# Substitutions in a minibinder against a phosphotransferase EIIA protein

The target, EIIA 2 of the phosphoenolpyruvate-dependent sugar phosphotransferase system of Fusobacteriaceae, is represented by this sequence: MIRKILKEDNIHLNIESKNKEDIINILANSLEKTGDLVNKNIFIEDIFKRESQGITGLESGLAIPHGKSMGVKNTSLAVARLKHPIEWETLDGDPVDLIVLFAVTLEDKNDTHIKILSKVAGNLAEDENVKFLKEVQDKNEIIKILGKEW

The starting design is a 93-residue minibinder: GKLERLLAYLKEVKEGLERMIREGMPAVEAKREAYAYLKKLKRIEKDFEFAGDIYNNMFDQLVMNGSIVDALRKIIERVDELKALTREEIAKQ

In silico complex, binder last:
Amino acid sequence: MIRKILKEDNIHLNIESKNKEDIINILANSLEKTGDLVNKNIFIEDIFKRESQGITGLESGLAIPHGKSMGVKNTSLAVARLKHPIEWETLDGDPVDLIVLFAVTLEDKNDTHIKILSKVAGNLAEDENVKFLKEVQDKNEIIKILGKEW
Amino acid sequence: GKLERLLAYLKEVKEGLERMIREGMPAVEAKREAYAYLKKLKRIEKDFEFAGDIYNNMFDQLVMNGSIVDALRKIIERVDELKALTREEIAKQ
Repeated sequence: MIRKILKEDNIHLNIESKNKEDIINILANSLEKTGDLVNKNIFIEDIFKRESQGITGLESGLAIPHGKSMGVKNTSLAVARLKHPIEWETLDGDPVDLIVLFAVTLEDKNDTHIKILSKVAGNLAEDENVKFLKEVQDKNEIIKILGKEW
Repeated sequence: GKLERLLAYLKEVKEGLERMIREGMPAVEAKREAYAYLKKLKRIEKDFEFAGDIYNNMFDQLVMNGSIVDALRKIIERVDELKALTREEIAKQ
């Protein structure tokens, strides 16, 4: 179930952030507080290593920073919806205001977690889902949309 | 019908992805074009439950894999798998 990898405490609606580094630190702090990281600094380092390899910003204000890292205890997600868009390398050249951070363990032994991550990625590829993620006011609706079956 | 349109589009997707690899398309351009292929594929395929996990894996590879060439190769493998499943479904009709 998506709730195994996405806790309400890791969903942050209507928050302020000034840039990519800032929001990645905010979301990593969130995952640390929920006990999902072994080492926050290693995780953040691995996130930026992946950022240097290629674009994680997609279209319609969406970015999906991610890291497969020794610093991750539990494969998990964190979500931020920003009050104001920030600069991010994206496929359409627009800034982002919706960030879904994927934290992935190096040795994920749970096939269910891998399938859930793939489902979330597929749901984020739907423009209508991204539109609803930016509009809803309830964290439970965020979880429903990201875990939606087609 | 719908299954035949899916199969035809899967062939088009495979050819497009193979061209991107063969021609060494720059990573951002390749990702953008592959993303467009997969979005259209999903719109065609919403009605096909047998395909859901394969579609999700394709999007996962494109978005998450930091190597565009590796991502495209893995997506092509999934496209071939989906082509085979689609042919099986057509044969049942």

The site includes hydrophobic target residues I55, L58, I64, L91 and F102, acidic E59, E126 and D127, and a helix bearing S118, A121 and A125. The binder meets it with helices 2 and 3. All structures, and the effects of all sequence changes, are computed rather than measured. Below, residues belong to the binder unless assigned to the target.

## 1. K31A

The predicted interaction with the target suffers greatly in the K31A mutant. In the starting design, K31 of helix 2 hydrogen-bonds to the backbone of target I55 and lies against target L91, close to the like charge of target R50. Alanine removes that repulsion but yields no reliable pose, suggesting that lysine contributes more than it costs.

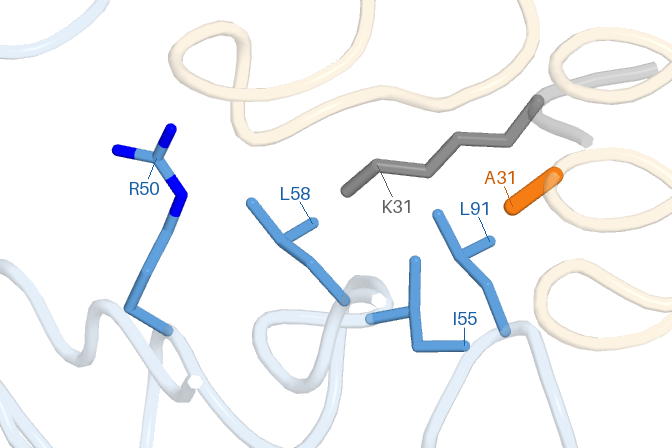
K31A beside target R50, I55, L58 and L91, with the old side chain gray, the new one orange and target residues blue. Here and below, any dashes link polar atoms that lie close in one sampled model; the text goes by what most predictions agree on, which may be fewer bonds.

## 2. K42E

We turn to K42E, which is predicted to hurt binding severely. K42, on helix 2, rests against target E126. Glutamate would plausibly repel that acid, although the mutant cannot be placed well enough to check.

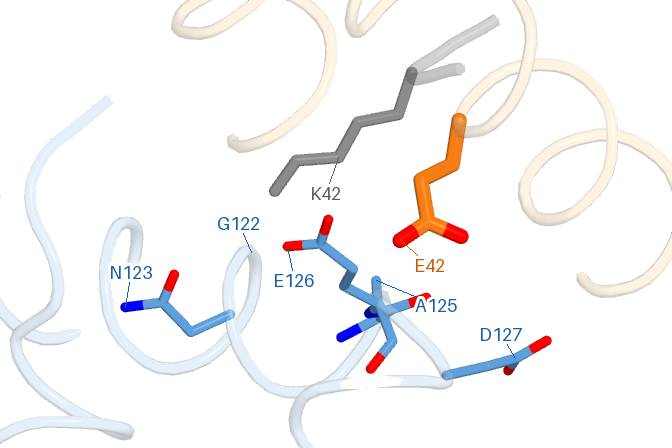
K42E near target G122, E126 and D127.

## 3. K42I and K46L

Should K42I and K46L be made, recognition is expected to deteriorate sharply. Both lysines lie near target E126, with K46 only grazing it and target W150. Losing positive charge beside an acid may be the cause, but the pose is uncertain and this mutant does not separate the substitutions.

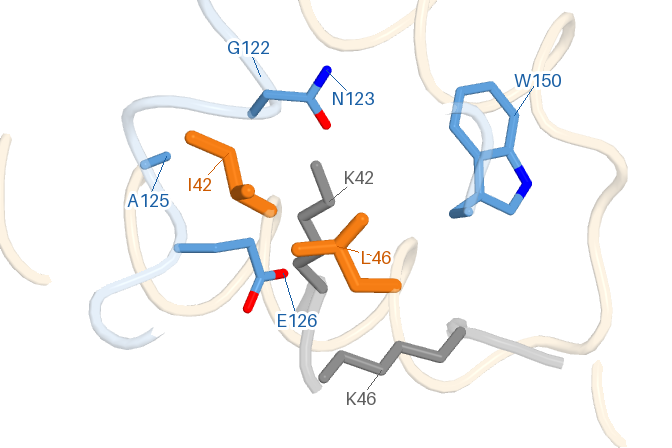
K42I and K46L overlaid on the earlier pose, near target A125, E126 and W150.

## 4. R32F and V63N

Under R32F and V63N, predicted affinity moves far downward. R32 originally hydrogen-bonds to the backbone of target L91, while V63, on helix 3, sits against target L58 and I64. A phenyl ring cannot donate that bond, and asparagine is a polar match for a nonpolar patch. Either could be responsible, and no dependable complex emerges.

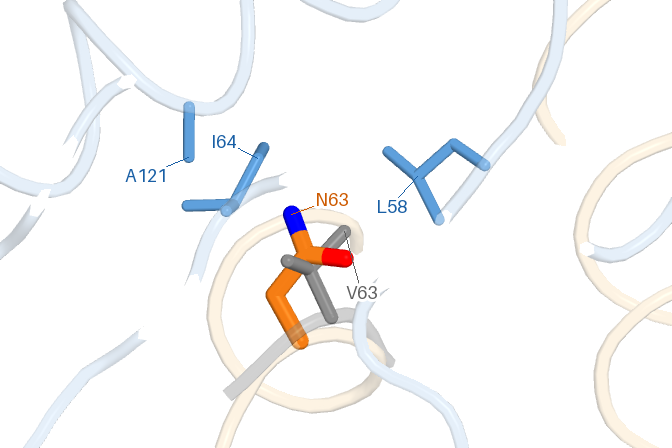
V63N overlaid on the earlier pose, near target L58, I64 and A121.

## 5. K42I

The modelled interaction suffers heavily with K42I alone. No clear pose remains once the lysine beside target E126 becomes isoleucine, so K46L is not needed for a large loss. Together with K42E, this suggests that the position prefers a positive charge.

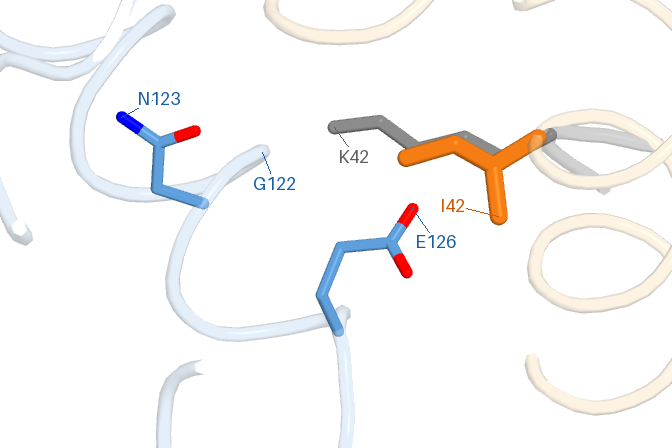
K42I overlaid on the earlier pose, near target G122, N123 and E126.

## 6. K31M

Next is K31M, which greatly hurts predicted binding. Methionine is long enough in principle to reach target L91, but lacks lysine's charge and its hydrogen bond to target I55. The pose is unresolved, as with alanine, so length alone appears insufficient. The starting design remains the running best.

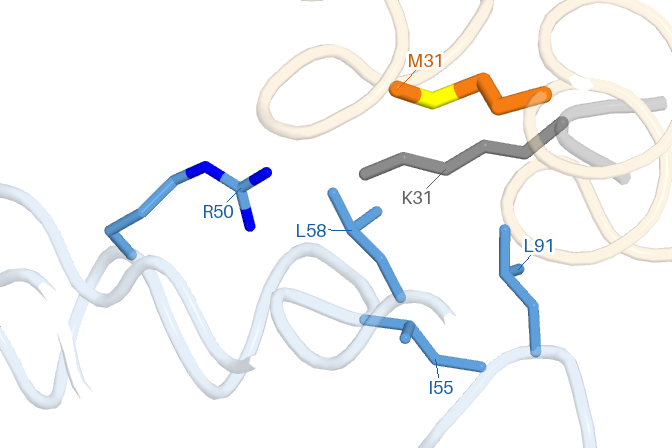
K31M near target R50, I55, L58 and L91.

## 7. D60Y

With D60Y, recognition is expected to improve greatly. Aspartate at this helix 3 position contacts only target S118, whereas tyrosine also reaches target F102, L117 and A121. The ring probably covers nonpolar surface that a short acid suits poorly. Nearby, Y55 gains contact with target A125, while K42 loosens from target E126. This mutant becomes the running best.

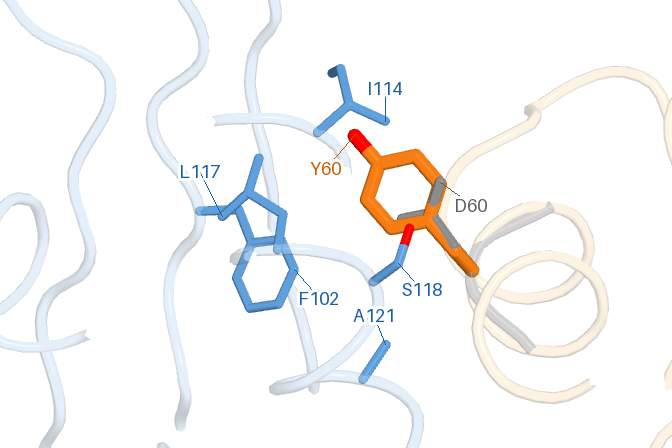
D60Y among target F102, I114, L117, S118 and A121.

## 8. R32L and V63K

Under R32L and V63K, computed affinity falls far below that of the running best. Leucine cannot reproduce the hydrogen bond from R32 to target L91, and lysine brings charge to where valine meets target I64. Both are plausible costs, but neither is isolated and the mutant has no trustworthy pose.

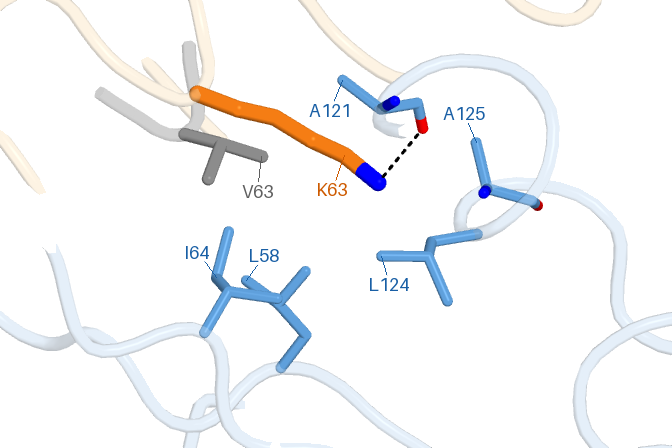
V63K near target L58, I64, A121 and L124.

## 9. F48L

The predicted interaction is essentially unaffected by F48L. Loop residue F48 only brushes target W150, while L48 makes a backbone hydrogen bond to it. K42 gains a salt bridge with target E126, but Y60 loses target F102 and Y55 loses target A125. These shifts may cancel, and F48L is not kept.

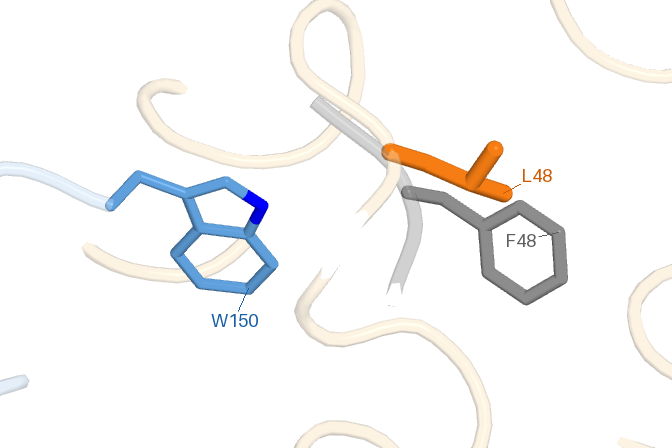
F48L beside target W150.

## 10. K31R

Consider K31R, which leaves predicted binding about the same. Arginine stays near target R50 but gives up lysine's contacts with target I55 and L91. Positive charge may therefore matter more than those contacts, although alanine and methionine were assessed without D60Y. K31 is retained.

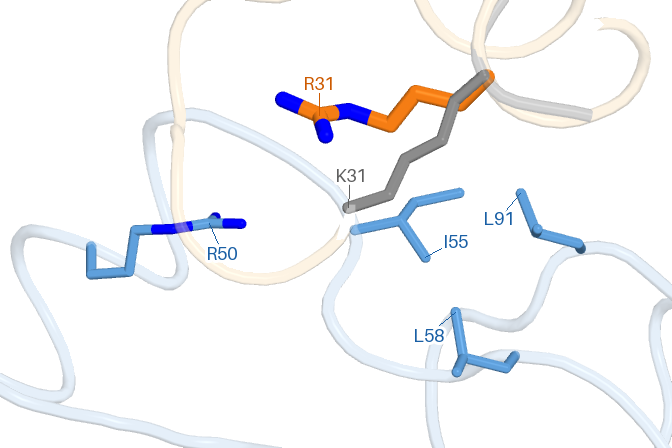
K31R near target R50, I55, L58 and L91.

## 11. I76L

Should I76L be made, recognition is expected to continue largely unaltered. Neither residue at this helix 4 position makes a lasting contact with the target, and the conservative exchange is not carried forward.

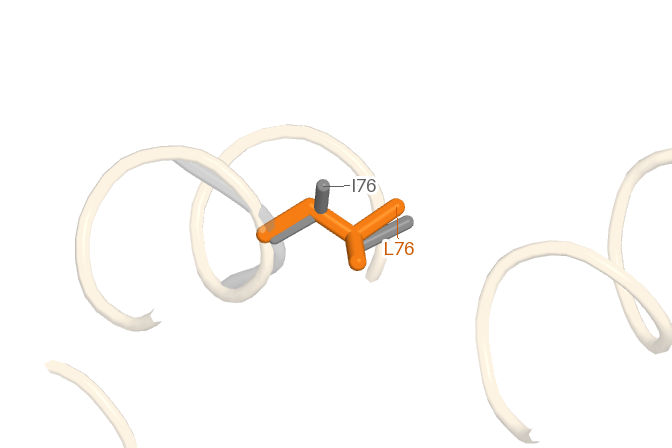
I76L, with no target residue close enough to be drawn.

## 12. R32Y and K42L

Under R32Y and K42L, predicted affinity moves downward. Y32 lies against target E59 and L91 but lacks arginine's hydrogen bond to the latter. L42 meets target W150, replacing lysine's faint contacts around target E126. The new packing apparently fails to repay the lost polar groups, though the separate effects are unknown. Neither substitution is kept.

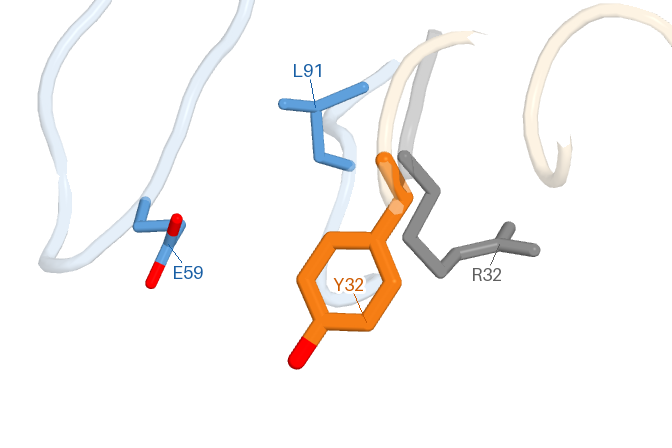
R32Y beside target E59 and L91.

## 13. E45A and G66A

The modelled interaction benefits from E45A with G66A. In the loop after helix 3, A66 settles against target R50 and Q53, which glycine scarcely reaches. On helix 2, E45 has no stable target contact and A45 only skims target W150. Nearby K42, however, gains a salt bridge with target E126 and a hydrogen bond to the backbone of target G122.

The added methyl at position 66 may fill a gap, and removing E45 may free K42 to engage the target. Neither can be credited alone, and both join D60Y in the running best.

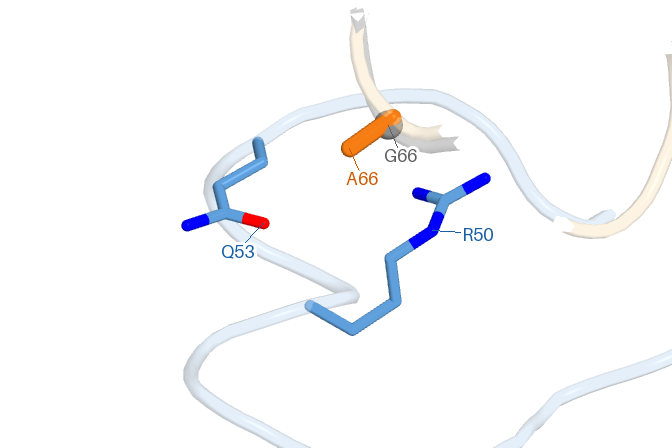
G66A beside target R50 and Q53.

## 14. K46Y and G52W

We turn to K46Y with G52W, a pair predicted to hurt binding. Both rings contact target W150, while the salt bridge from K46 to target E126 and the backbone hydrogen bond from F48 to target W150 disappear. Two bulky residues may crowd this corner, but their individual roles are unresolved. The running best is unchanged.

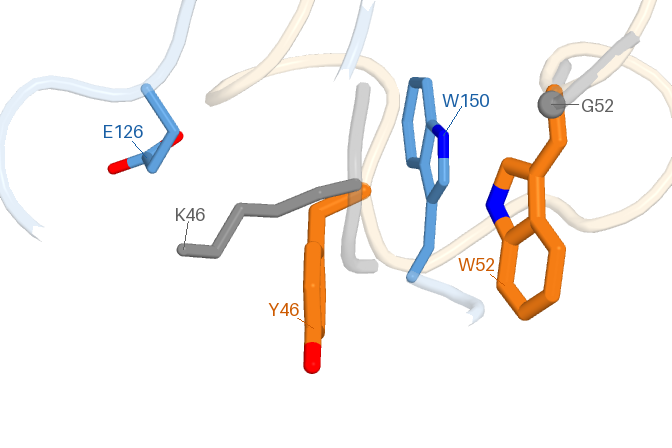
K46Y and G52W near target E126 and W150.

## 15. N57R

With N57R, recognition is expected to stay much the same. Asparagine and arginine alike make only glancing contact with target S118, suggesting that this helix 3 position is peripheral. N57 is retained.

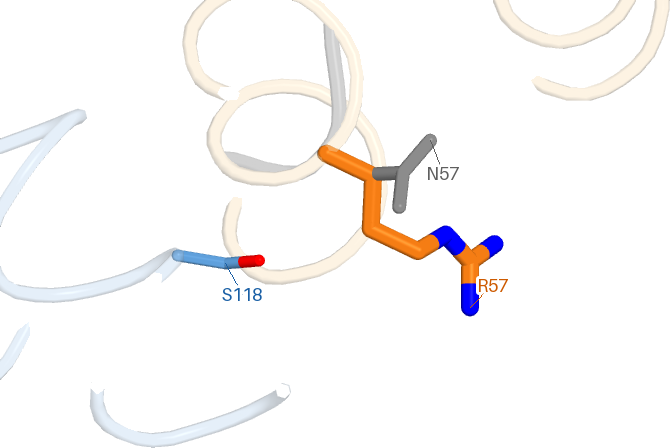
N57R beside target S118.

## 16. F59Y and Y60P

Under F59Y and Y60P, computed affinity drops steeply. Y59 keeps phenylalanine's contacts with target A121 and A125 and adds target G122 and L124, whereas P60 loses target F102 and L117. Proline also lacks the backbone hydrogen-bond donor that supports a helix. It is the likelier cause, although F59Y is not assessed alone.

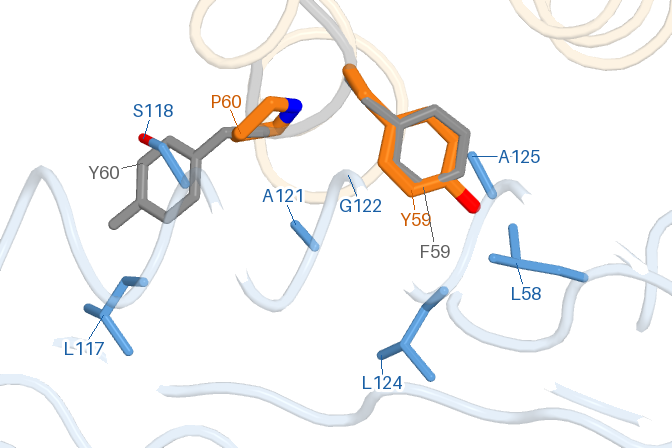
F59Y and Y60P near target L117, S118, A121, L124 and A125.

## 17. G52Y

The predicted interaction is little affected by G52Y. Glycine hardly meets target W150, while tyrosine contacts target K119, E149 and W150 and hydrogen-bonds to the backbone of target K148 and W150. K46 loses its salt bridge with target E126, and both K42 and K46 lose target W150. New contacts seem merely to replace old ones, and G52Y is not kept.

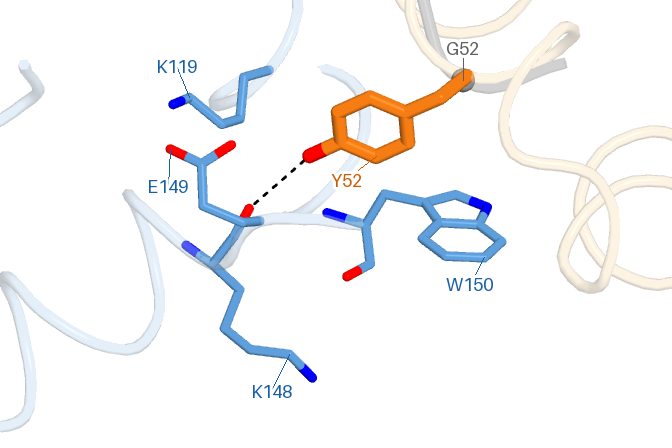
G52Y near target K119, K148, E149 and W150.

## What the predictions favor

The best design carries E45A, D60Y and G66A, and is predicted to bind far better than the start: GKLERLLAYLKEVKEGLERMIREGMPAVEAKREAYAYLKKLKRIAKDFEFAGDIYNNMFYQLVMNASIVDALRKIIERVDELKALTREEIAKQ

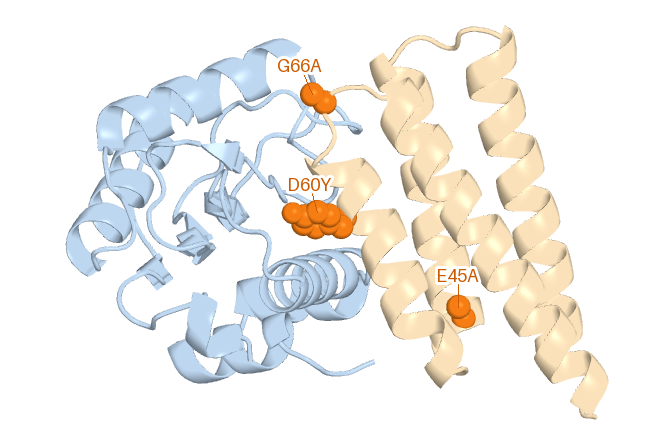
The final complex, with the target pale blue, the binder pale orange and the side chains changed by E45A, D60Y and G66A as orange spheres.

On helix 3, the predictions favor aromatic and nonpolar side chains. The clearest case is Y60, against target F102, L117, S118 and A121. Around it, Y55 and F59 cover target A125, V63 meets target I64, and M64 meets target H66 and F102. Alanines at positions 45 and 66 are favored as a pair.

On helix 2, they favor basic residues around Y35, which rests on target L58 and L91. Position 31 takes lysine or, alongside Y60, arginine. R32 bonds to the backbone of target L91, K39 pairs with target E59 and D127, and K42 and K46 pair with target E126.

The predictions disfavor removing the positive charge at 31 or 42. On the weaker evidence of paired substitutions, they also disfavor replacing R32, a polar or charged residue at 63, proline at 60, and large rings at both 46 and 52. Extra contacts around target W150 do not by themselves bring a predicted gain.